The target is competence protein ComN from Bacillaceae.

Target sequence: MTQKDEIEKYRHHVKPALVSKAEEFKILDYGDVTESEIWNYLRNKKWKKKTELMVHEMVADIMAVKPSEFMTFATIESFKSGSWFDSEEGRQLGTAKE

Starting binder sequence: QQQQQQLSAAERRRRRPNKEITALIQIILEQIRDVRKQLKKIIKSGKKNPKIIKKLIKLLKLHRKTAKIILQIIIGYLASQ

In silico complex, binder last:
């Protein structure tokens, strides 16, 4: 296994907080951000070097996710993977001749 | 298993992250305060956009629900320890 750490073990405990944050993003018009995308952001940015966290620390970090910082991370990740160029927005910008 | 009084007072202080729970509540209260401030600013400006006002009211309702969700998560986790 990729070392499944204690953090992944508690994902289901904090799922209601992830759902709440995703709904916040939707209300604020930051797109259809999924709880999995928020979880991935936390794992790869905030918790990258952590093998364990207390549940209250996880909830604090989830609630503290700033939409602008998340969107910057998500945008950079899509450029790294090339998926932005395959998206409708990337195709429009990359092929705009007007 | 109902362990309402979890050991000695010193052990309860060590085991209960009251400062951390308070900090979590402060985060959501700040979010509520920020939404109310934005709503007040829009109303005061006289540029009332019903769509934006409706969105901010939805966000306020969400933050209030989230405070309950946070408490439920923490209480459930502490009870399972």
């Amino acid at each position: 296994m990729t070392q499944k750490d204690e953090i992944e073990k508690y994902r289901h405990h904090v799922k209601p907080a992830l759902v709440s944050k995703a709904e916040e993003f939707k209300i604020l018009d930051y797109g259809d951000v999924t709880e999995s995308e928020i979880w991935n952001y936390l794992r790869n940015k905030k918790w990258k070097k952590k093998t364990e966290l207390m549940v209250h620390e996880m909830v604090a970090d989830i609630m503290a996710v700033k939409p602008s910082e998340f969107m910057t991370f998500a945008t950079i990740e899509s450029f790294k993977s090339g998926s932005w160029f395959d998206s409708e927005e990337g195709r429009q910008l990359g092929t705009a001749k007007e | 298993q109902q362990q309402q009084q979890q050991l000695s007072a010193a052990e309860r202080r060590r085991r209960r992250p009251n400062k951390e729970i308070t900090a979590l509540i402060q985060i959501i209260l700040e979010q509520i305060r920020d939404v109310r401030k934005q709503l007040k600013k829009i109303i005061k400006s006289g540029k009332k956009n019903p769509k934006i006002i409706k969105k901010l009211i939805k966000l306020l309702k969400l933050h209030r629900k989230t405070a309950k969700i946070i408490l439920q998560i923490i209480i459930g986790y502490l009870a399972s320890q």

All structures and outcomes described here are computed predictions, and no binding has been measured.

## Variant 1: L24V and L56N

Together, L24V and L56N push predicted binding upward, and both are carried forward. In the binder's first helix, L24 lies against target H56, V59 and A60. The smaller valine keeps H56 and A60, while nearby binder I27 gains contact with A60, perhaps reflecting a closer fit. Binder position 56, in the second helix, has no stable target contact as either residue. Neither substitution can be credited alone.

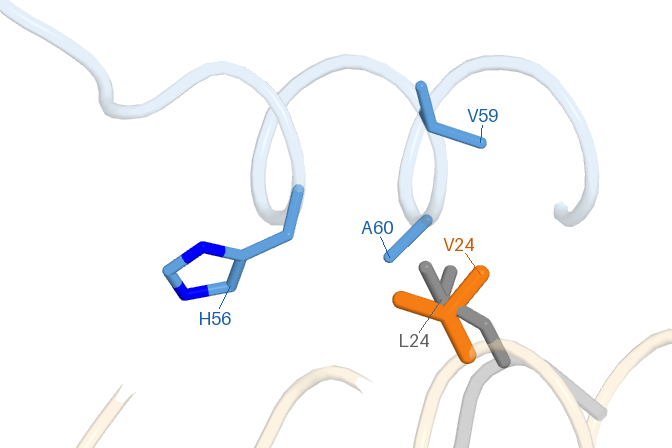
L24V beside target H56, V59 and A60, with the old side chain gray, the new one orange and target residues blue. Each close-up shows one of several predicted models, with close polar atoms joined by dashes; some don't hold up in repeat predictions, and the text doesn't count them.

## Variant 2: L62K

Modelling L62K suggests much poorer binding than the incumbent's. L62, in the binder's second helix, rests against target E23, E24 and I27. Lysine might seem to complement the glutamates, but the complex can no longer be placed reliably. Leucine probably supplies nonpolar contact with their carbon chains and the target isoleucine.

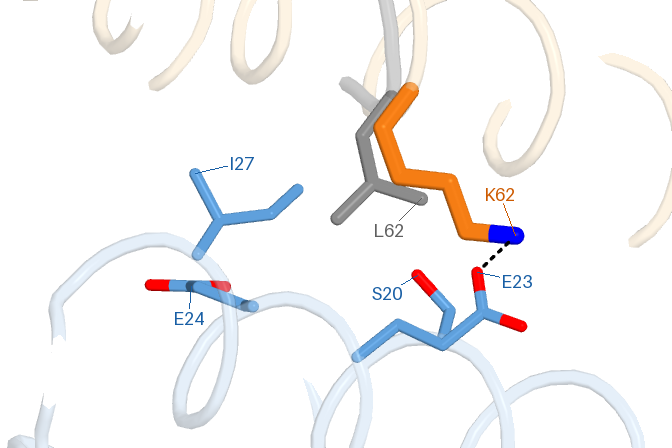
L62K with target S20, E23, E24 and I27.

## Variant 3: L59V

With L59V, predicted binding deteriorates sharply against the incumbent. Binder L59 touches target I27 and L28, whereas valine reaches only I27. Further along the second helix, binder I73 loses target V14 and A17, although other contacts form. Shorter reach may unsettle the helix, but the contacts only partly explain so large a decline.

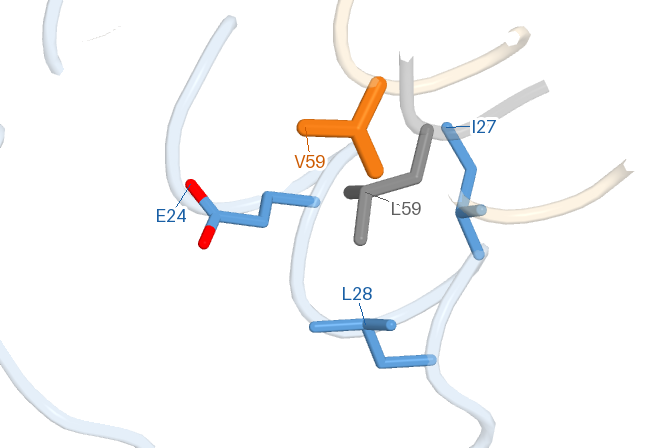
L59V with target E24, I27 and L28.

## Variant 4: L62D

L62D drives predicted binding far downward. Aspartate would put a negative charge where leucine meets target E23, E24 and I27, and no reliable arrangement emerges. Since lysine also fares badly here, loss of the hydrophobic side chain is a likelier common cause than charge repulsion.

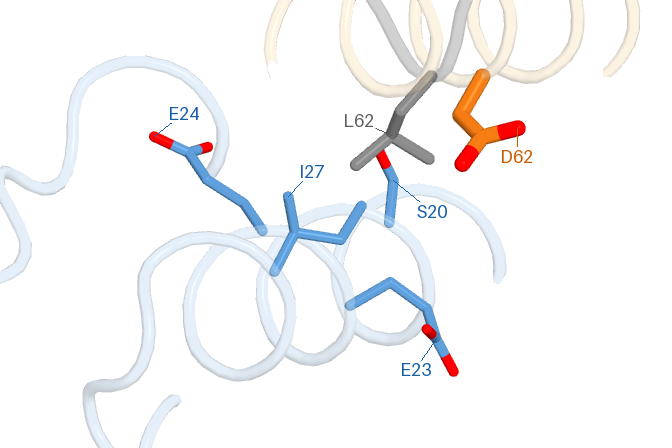
L62D with target S20, E23, E24 and I27.

## Variant 5: T66Q

Modelling T66Q suggests better binding, and this variant becomes the incumbent. In the binder's second helix, T66 hydrogen-bonds to target S20 and touches M63. Glutamine retains these interactions and adds a hydrogen bond to target E24, plausibly through its longer reach. Binder K65 also forms a salt bridge with target E23, and binder I27 and I28 gain target A64 and M63, respectively.

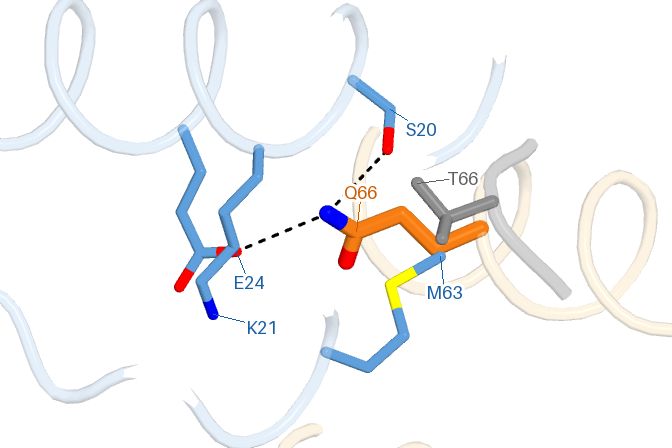
T66Q with target S20, K21, E24 and M63.

## Variant 6: Q31W and Q66V

With Q31W and Q66V, predicted binding falls far below the incumbent's. Binder Q31, in the first helix, hydrogen-bonds to the backbone of target M63, while Q66 bonds to target S20 and E24. Tryptophan adds considerable bulk, and valine's side chain cannot hydrogen-bond. The resulting placement is too uncertain to interpret, and either substitution could be responsible.

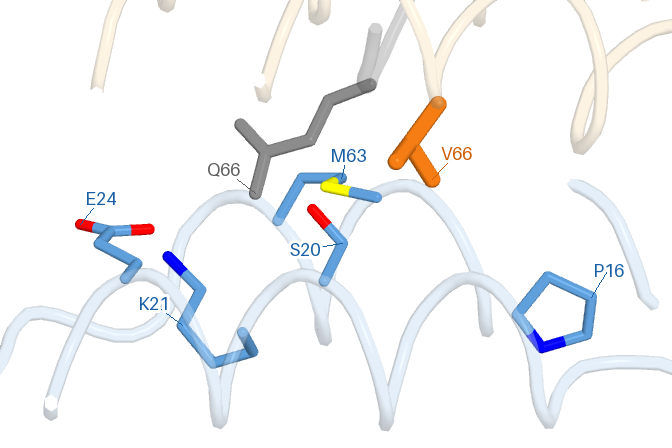
Q66V with target P16, S20, K21, E24 and M63.

## Variant 7: I70V

I70V moves predicted binding neither up nor down appreciably, so the incumbent stands. Both residues, in the binder's second helix, lie against target V59 and M63. Valine apparently covers this hydrophobic patch adequately, and the loss of the salt bridge between binder K65 and target E23 brings no evident net cost.

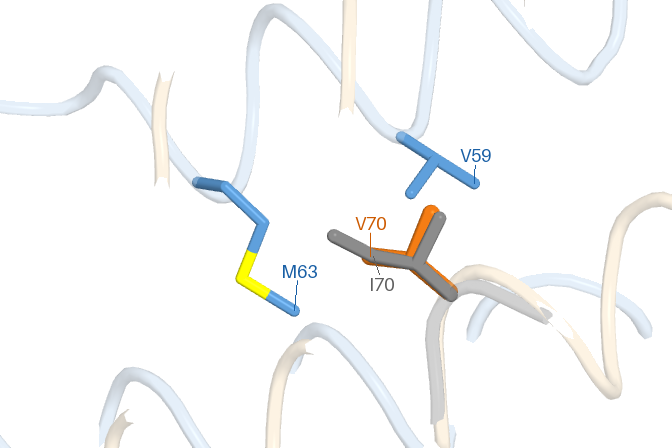
I70V with target V59 and M63.

## Variant 8: I73S

Modelling I73S suggests much poorer binding. Binder I73, late in the second helix, nestles among target V14, P16, A17 and V59. Serine keeps only V59 of these and meets H56 in a shifted pose, while binder I27 and I28 lose target M63. A small polar group probably leaves this nonpolar pocket underfilled.

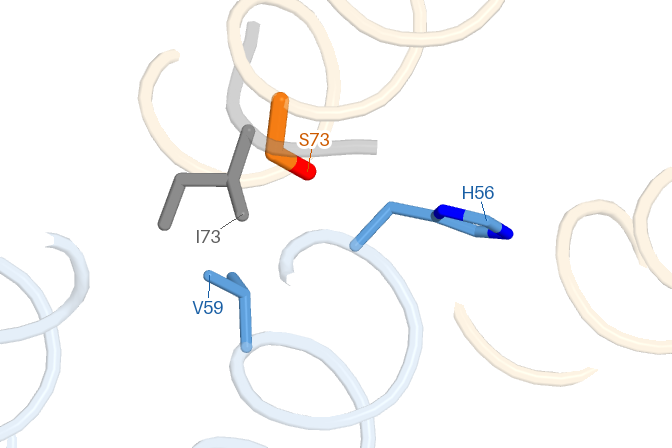
I73S with target H56 and V59, the old binder overlaid on the new pose.

## Variant 9: I73A

With I73A, predicted binding deteriorates relative to the incumbent, though less than with serine. Alanine likewise gives up target V14, P16 and A17 and touches H56 and V59. Binder Q66 loses its hydrogen bond to target S20, and binder E20 approaches the like-charged target E57. Nonpolar character seems to soften the loss without replacing isoleucine's bulk.

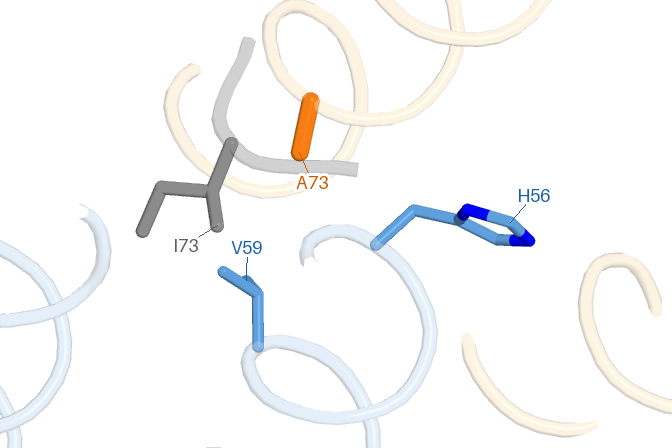
I73A with target H56 and V59, the old binder overlaid on the new pose.

## Variant 10: Q66N and I74R

Together, Q66N and I74R push predicted binding downward. The shorter asparagine retains target S20 and M63 but loses glutamine's hydrogen bond to E24. Binder I74, in the second helix, rests on target H56, whereas arginine finds no lasting partner. Either loss could account for the decline, and the incumbent is kept.

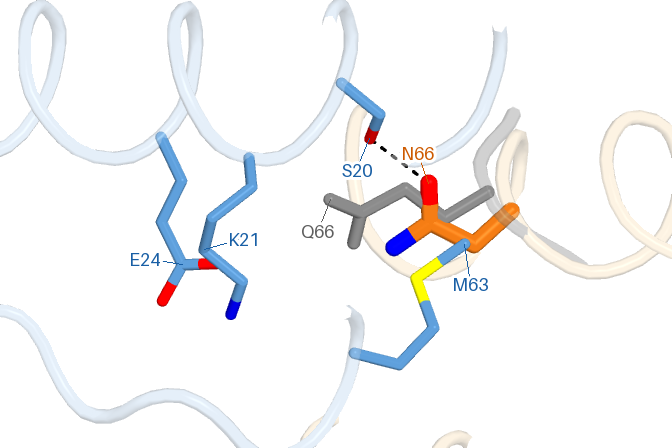
Q66N with target S20, K21, E24 and M63.

## Variant 11: V24Y

Modelling V24Y suggests poorer binding. Tyrosine touches target H56, V59 and A60, as valine does in the incumbent, but neighbouring binder I27 loses target A60, M63 and A64. The large ring may hold the binder's first helix away from the target.

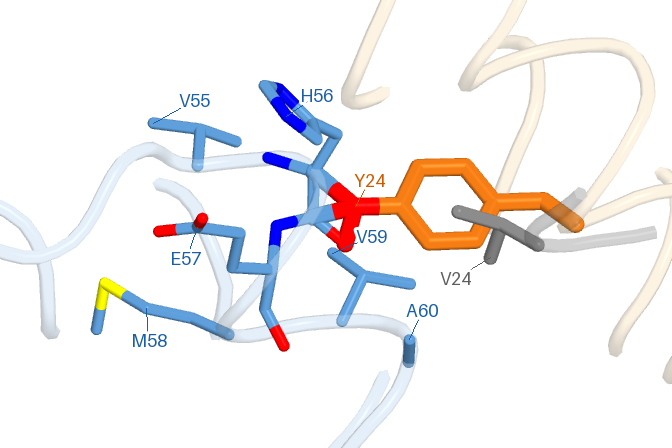
V24Y with target V55, H56, E57, M58, V59 and A60.

## Variant 12: I27W

With I27W, predicted binding drops below the incumbent's. Binder I27 sits on target A60, M63 and A64, and tryptophan keeps only the latter two. Binder V24 also loses target H56 and V59, and binder I28 loses M63. As at position 24, aromatic bulk seems to disturb close packing between the helices.

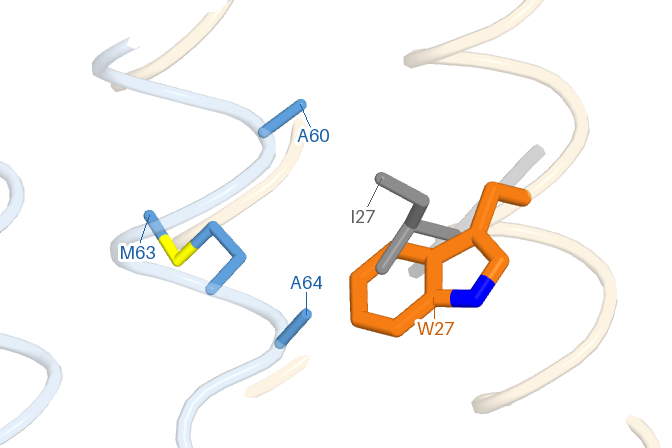
I27W with target A60, M63 and A64.

## Variant 13: I70V and L78D

I70V with L78D leaves predicted binding essentially where it was, and neither is retained. Valine again preserves the contacts with target V59 and M63. Binder position 78, near the end of the second helix, makes no persistent target contact as leucine or aspartate, which probably explains why a charge is tolerated.

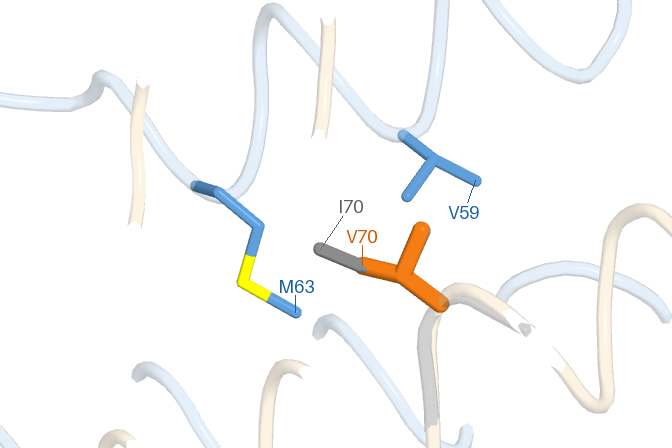
I70V with target V59 and M63.

## Variant 14: K58R

Modelling K58R suggests unchanged binding, and the incumbent stays. In the binder's second helix, lysine and arginine each lean on target I27, presumably through the nonpolar stretch that both side chains offer.

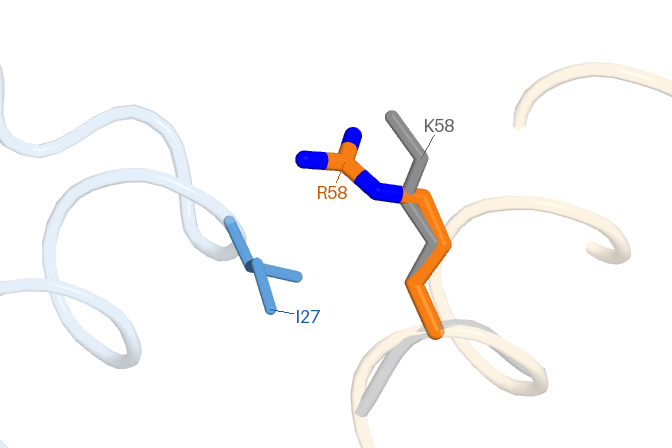
K58R with target I27.

## Variant 15: K58M and I74V

With K58M and I74V, predicted binding holds steady, so neither is adopted. Methionine keeps lysine's contact with target I27, and valine keeps isoleucine's contact with target H56. Unless the two effects cancel, binder position 58 does not need its positive charge.

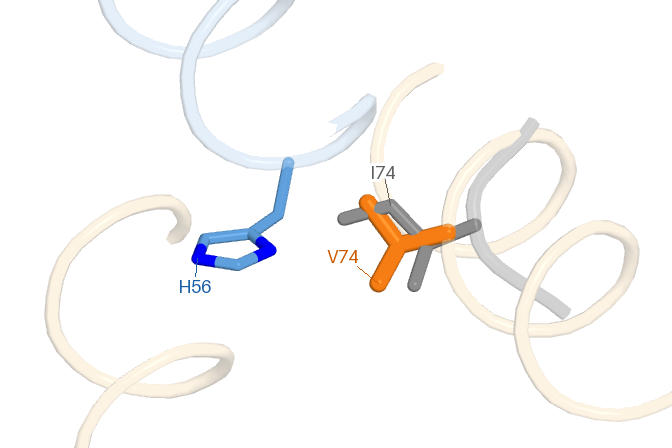
I74V with target H56.

## Variant 16: I74L

I74L pushes predicted binding upward and is carried forward. Isoleucine touches only target H56, while leucine also reaches target V55. The two are the same size, so the gain probably comes from shape: leucine branches further from the backbone than isoleucine or valine.

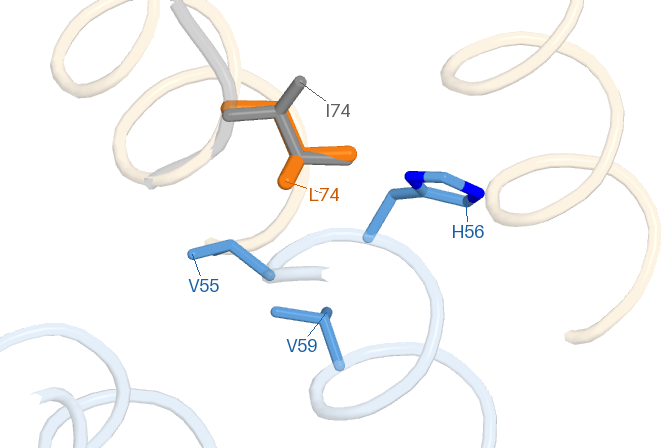
I74L with target V55, H56 and V59.

## Final design and target preferences

Variant 16 is the best design overall, carrying L24V, L56N, T66Q and I74L. Its interface is modelled with confidence, and its predicted binding is far better than that of the starting binder.

Final binder sequence: QQQQQQLSAAERRRRRPNKEITAVIQIILEQIRDVRKQLKKIIKSGKKNPKIIKKNIKLLKLHRKQAKIILQILIGYLASQ

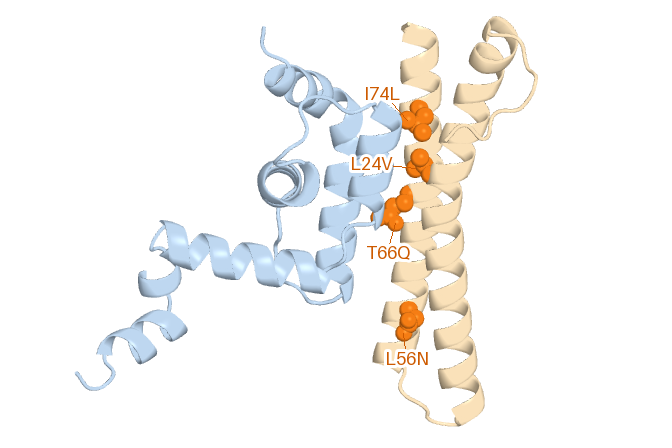
The final complex, with the target pale blue, the binder pale orange and side chains that differ from the start as orange spheres.

The predictions favor well-fitted aliphatic side chains along the binder's second helix. Leucine at 62 covers target E23, E24 and I27, and isoleucine at 73 fills the space among target V14, P16, A17 and V59. Leucine is preferred to valine at 59 and to isoleucine at 74. In the first helix, compact V24 and I27 suit the target surface from H56 to A64.

Among polar contacts, the predictions favor glutamine at binder position 66, which hydrogen-bonds to target E24. Binder Q31 bonds to the backbone of target M63, and binder K55 and K65 pair with target D29 and E23, though none of these three is varied alone. Binder positions 58, 70 and 78 tolerate the substitutions tried. The models argue against either charge at 62, shorter side chains at 59 or 73, and bulky aromatics at 24 or 27.